Mutations in a minibinder against a neutral metalloproteinase

The target is a neutral metalloproteinase, an enzyme that uses a metal ion to cut peptide bonds. The site combines a largely nonpolar stretch of loop and helix with a more polar surface nearby.

Target sequence: MGNHACFCTIVPPHMVDALAQADDPELREMGLQTQELSHQQRQQRVQTVPAAPTVAAMEAATDRPDRTVFDARQGSDLPGNRIRGEQDPPSADPADNQAYDSLGATFTFYYEVFQRRSIDNAGLPLNATVHYGQNFNNAFWNGEQMVFGDGDRRTLQNFTGCLDVIAHELTHGVTQYSGGLDYEGQAGALNESISDVFGSLAKQYALRQTADQADWLIGAGVLGPGIKGVALRSMKEPGTAYNDPLFGKDPQPAVMAHYVNTERDHGGVHINSGIPNYAFYLVADALGGFAWEKAGRIWYQTLTSGSLPSSADFATFAHATTECAHSLFGAGAEEDAVRKAWAQVGVNNNG

Starting minibinder, 87 residues: MKFTELPLAEQQAQFAEFLRELFAGKSNVDIDLESFAKELISLSAQGDPKNPRLQALYKQLGVVLRKNGVSGPQYVNGFREFVKRKQ

All structures and binding effects here are computed predictions, not experimental measurements.

1. G72L adds a side chain in binder helix 4, where Gly72 has no stable contact with the target. The variant is predicted to bind far better and becomes the current lead. Leu72 rests against target Pro50, Ala52, Pro53 and Tyr177, while binder Arg66 and Ser71 gain hydrogen bonds to the target backbone. Both the nonpolar packing and these bonds may help anchor the helix.

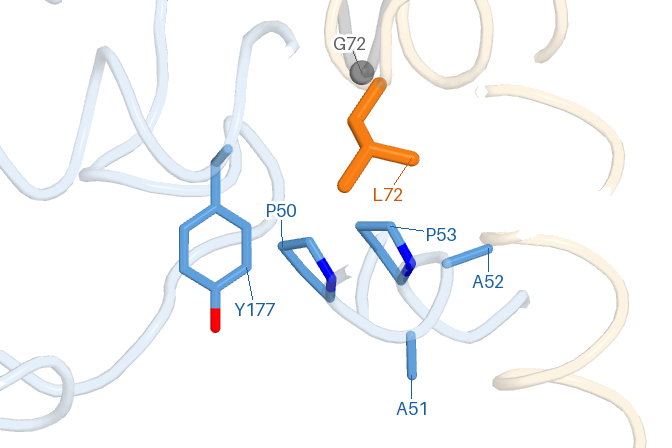
G72L, with the old residue in gray, the new one in orange, and target Pro50, Ala52, Pro53 and Tyr177 in blue. These views use one predicted model apiece and draw its polar contacts as dashes; only those that persist from model to model count as bonds in the text.

2. R66W replaces a helix 3 arginine that touches target Val49 and hydrogen-bonds to the Gly179 backbone. Predicted binding is far worse, and Arg66 stays. Tryptophan touches target Val49 and Met1 but loses Gly179, and binder Ser71 loses its bond to target Thr304. The rigid ring probably cannot reach backbone oxygens as arginine does.

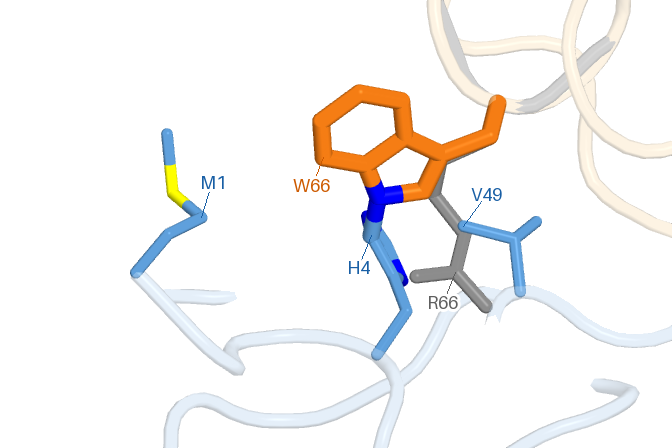
R66W near target Met1, His4 and Val49.

3. Q74R changes a helix 4 glutamine that hydrogen-bonds to the backbone of target Ser305. The prediction is about the same, so the mutation is not kept. Arginine only grazes Ser305, which suggests that the bond contributes little.

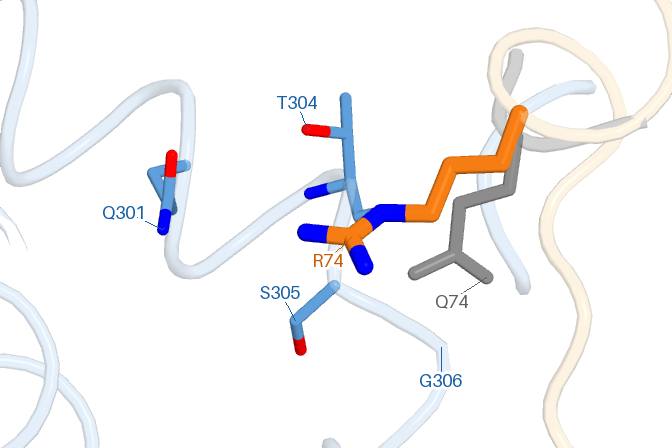
Q74R beside target Gln301, Thr304 and Ser305.

4. F15I alters a helix 1 phenylalanine lying against target Val55. This variant is predicted to bind far worse and is dropped. Isoleucine hardly reaches Val55. It is still hydrophobic, so the ring's size and shape seem to matter, possibly for the binder's own core as well.

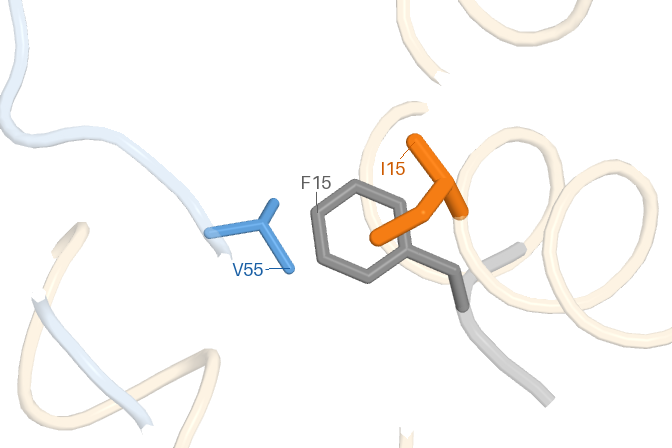
F15I opposite target Val55.

5. P73D puts an acid in helix 4, where Pro73 touches target Thr304. Modelled binding is better, and the current lead now carries G72L and P73D. Asp73 forms a salt bridge with target Arg116 and a hydrogen bond with Ser178, and the backbones of binder residues 72 and 73 bond to that of target Tyr177. Removing proline frees a backbone NH, and the new polar contacts appear to outweigh those lost at binder Val63, Arg66 and Ser71.

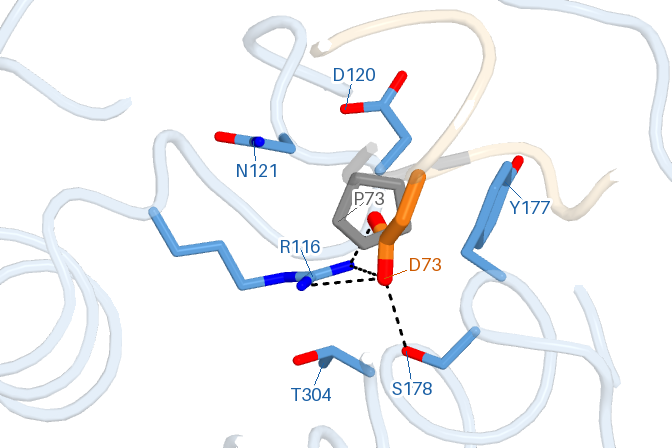
P73D among target Arg116, Tyr177, Ser178 and Thr304.

6. I41R lengthens a helix 2 side chain that only brushes target Val55. Predicted binding is essentially unchanged, and Ile41 remains. Arginine makes fuller contact with Val55, but this nonpolar partner offers nothing to its charge, which may limit the benefit.

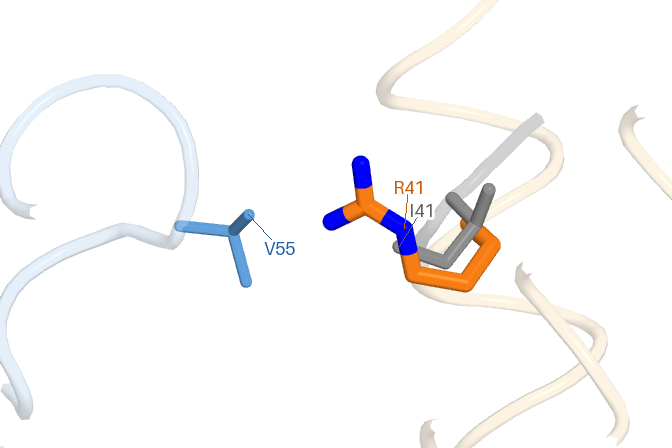
I41R next to target Val55.

7. Y75G removes a helix 4 ring that sits against target Ala52, Pro53 and Met58 and hydrogen-bonds to the Pro53 backbone. The variant is predicted to bind worse and is set aside. Glycine keeps none of these contacts. Lost packing is the likely cause, and glycine may also loosen the helix.

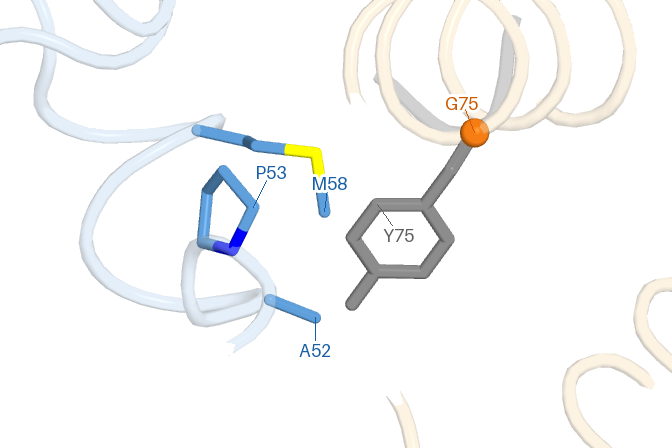
Y75G with target Ala52, Pro53 and Met58.

8. D73Y replaces the binder aspartate that bonds with target Arg116, Ser178 and Tyr177. Binding is predicted to be worse, so Asp73 is retained. Tyrosine keeps the backbone bond to Tyr177 and lies against target Asn121, Tyr300 and Thr304. That packing apparently does not repay the loss of the salt bridge and the Ser178 bond.

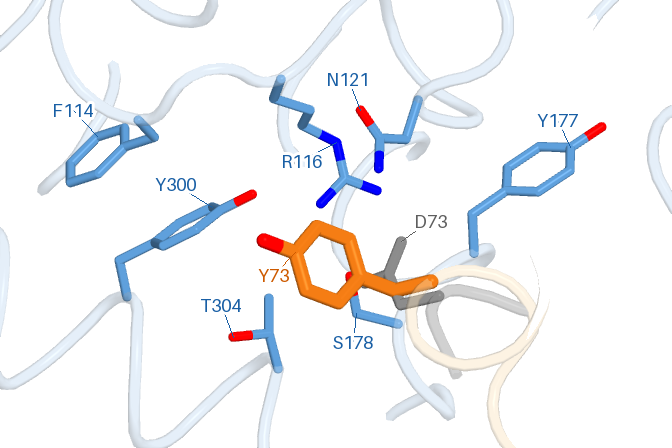
D73Y among target Arg116, Asn121, Tyr177, Tyr300 and Thr304.

9. S71V changes the loop residue just before helix 4, which in the current lead touches target Ser178. The prediction hardly moves, and serine stays. Valine touches both Ser178 and target Gly306, but the binder loses the Asp73 bond to Ser178 and the Lys59 contact with target Ala51. The gain and losses may cancel.

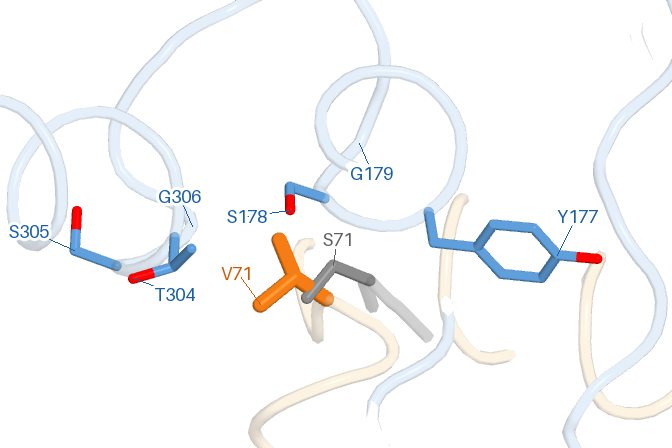
S71V near target Ser178, Thr304 and Gly306.

10. R80E reverses the charge of a helix 4 arginine that hydrogen-bonds to the backbones of target Met58 and Asn121 and lies near the like charge of target Arg117. The variant is predicted to bind about as well and is not adopted. Glutamate forms a salt bridge with Arg117 but gives up both backbone bonds, plausibly an even trade.

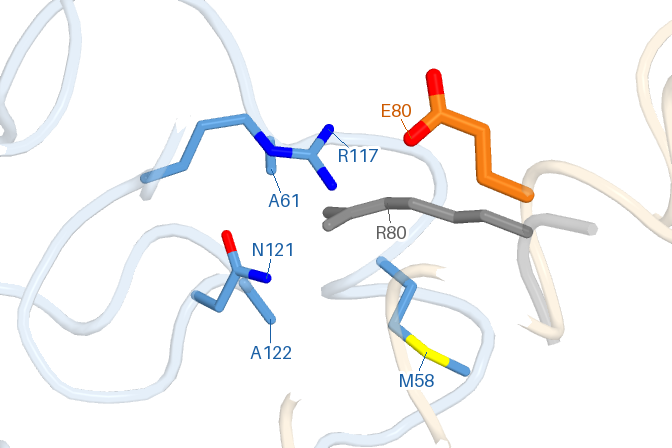
R80E with target Met58, Arg117 and Asn121.

11. L72G restores the original glycine, removing a leucine that touches target Pro50, Ala52 and Tyr177 and shares a backbone hydrogen bond with Tyr177. Predicted binding is better, making this the current lead. Gly72 keeps the backbone bond, binder Arg66 gains a bond to the target Gln176 backbone and packing against Gly179, and binder Ser71 again bonds to target Thr304. Leucine helps beside Pro73, but once Asp73 anchors the helix, glycine may let this region settle more closely.

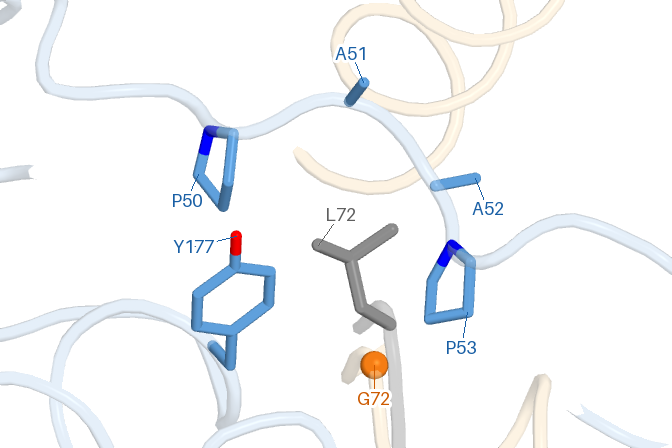
L72G beside target Pro50, Ala52, Pro53 and Tyr177.

12. F79A trims a helix 4 phenylalanine that presses on target Val55 and Met58. The variant is predicted to bind far worse, and Phe79 is kept. Alanine touches only target Ala57, and binder Arg66 loses its bonds to target Gln176 and Gly179. Removing the ring probably leaves a hydrophobic gap and shifts the binder.

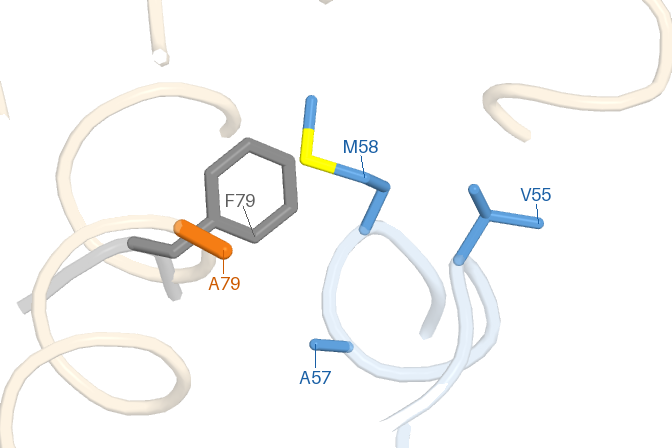
F79A with target Val55, Ala57 and Met58.

13. K2R exchanges basic residues in the binder's N-terminal loop, where Lys2 touches target Glu59. Predicted binding stays level, so the current lead stands. Arginine makes the same contact, as might be expected of another long, positive side chain.

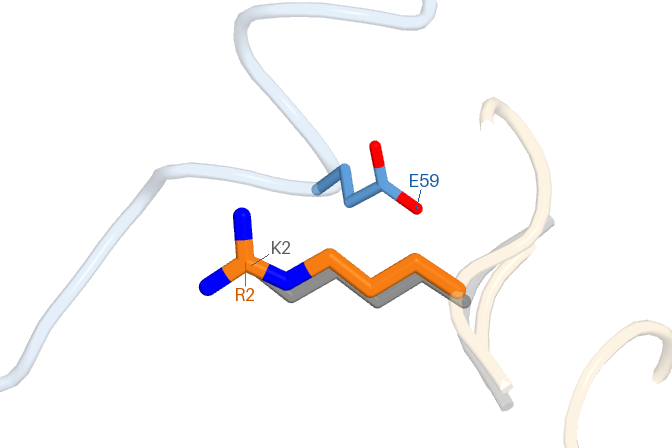
K2R next to target Glu59.

14. D73A removes the binder carboxylate that pairs with target Arg116 and hydrogen-bonds to Ser178, from a residue that also touches Thr304. Modelled binding is far worse, and the mutation is discarded. Alanine retains only the Thr304 contact. Together with D73Y, this suggests that the position benefits from the carboxylate itself, beyond the absence of proline.

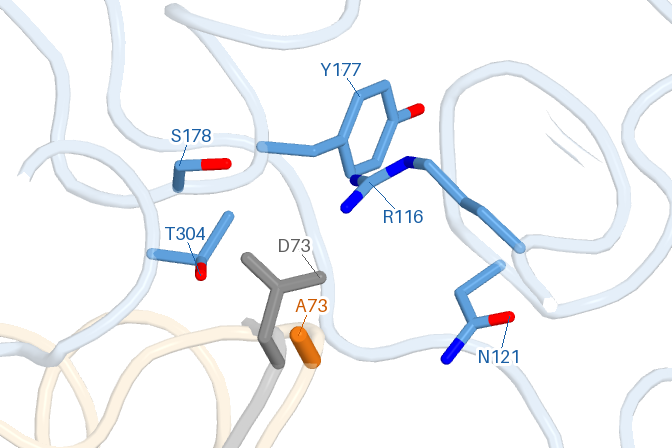
D73A among target Arg116, Ser178 and Thr304.

15. T4L replaces a threonine in the binder's N-terminal loop that hydrogen-bonds to target Glu59 through both side chain and backbone. The variant is predicted to bind much as before and is not carried forward. Leucine keeps the backbone bond and touches target Val55, Ala56 and Glu59, perhaps making up for the lost side-chain bond with packing.

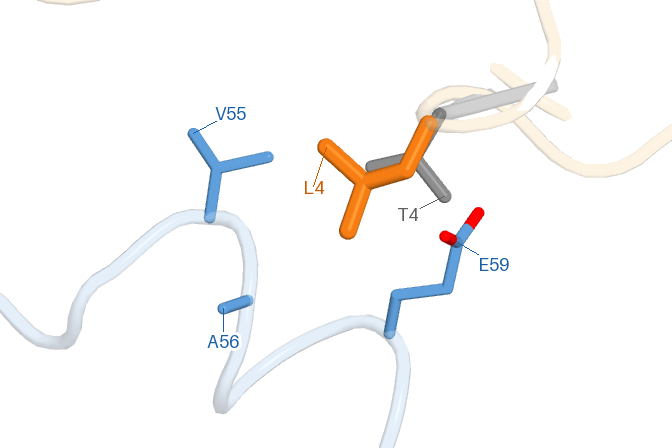
T4L near target Val55, Ala56 and Glu59.

The best design overall is variant 11, which is predicted to bind far better than the start. Because position 72 returns to glycine, its only net mutation is P73D.

Final sequence: MKFTELPLAEQQAQFAEFLRELFAGKSNVDIDLESFAKELISLSAQGDPKNPRLQALYKQLGVVLRKNGVSGDQYVNGFREFVKRKQ

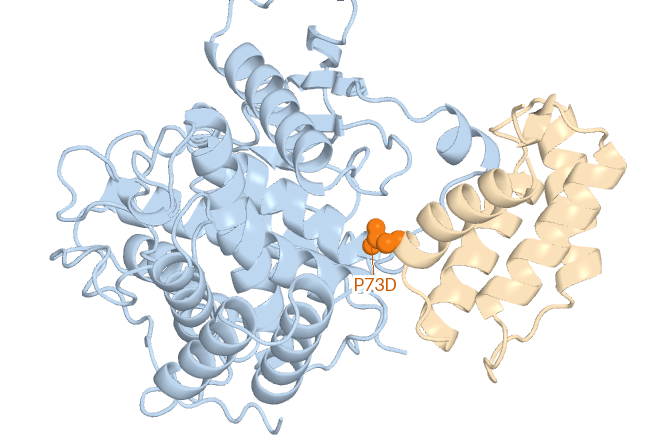
The final complex, with the target in pale blue, the binder in pale orange and the P73D side chain as orange spheres.

On the polar side of this site, the predictions favor aspartate at binder position 73, facing target Arg116 and Ser178, and arginine at 66, donating hydrogen bonds to the target backbone. Position 72 depends on its neighbor: leucine is favored beside Pro73, but glycine beside Asp73. On the nonpolar side, they favor the aromatic rings of binder Phe15, Tyr75 and Phe79, which together cover target Ala52, Pro53, Val55 and Met58. Binder Tyr58 also lies along this stretch, although no variant tests it.

The predictions argue against shrinking the rings at 15, 75 and 79, removing the charge at 73, or placing tryptophan at 66. Binder positions 2, 4, 41, 71, 74 and 80 each tolerate the one mutation tried, with no clear predicted gain.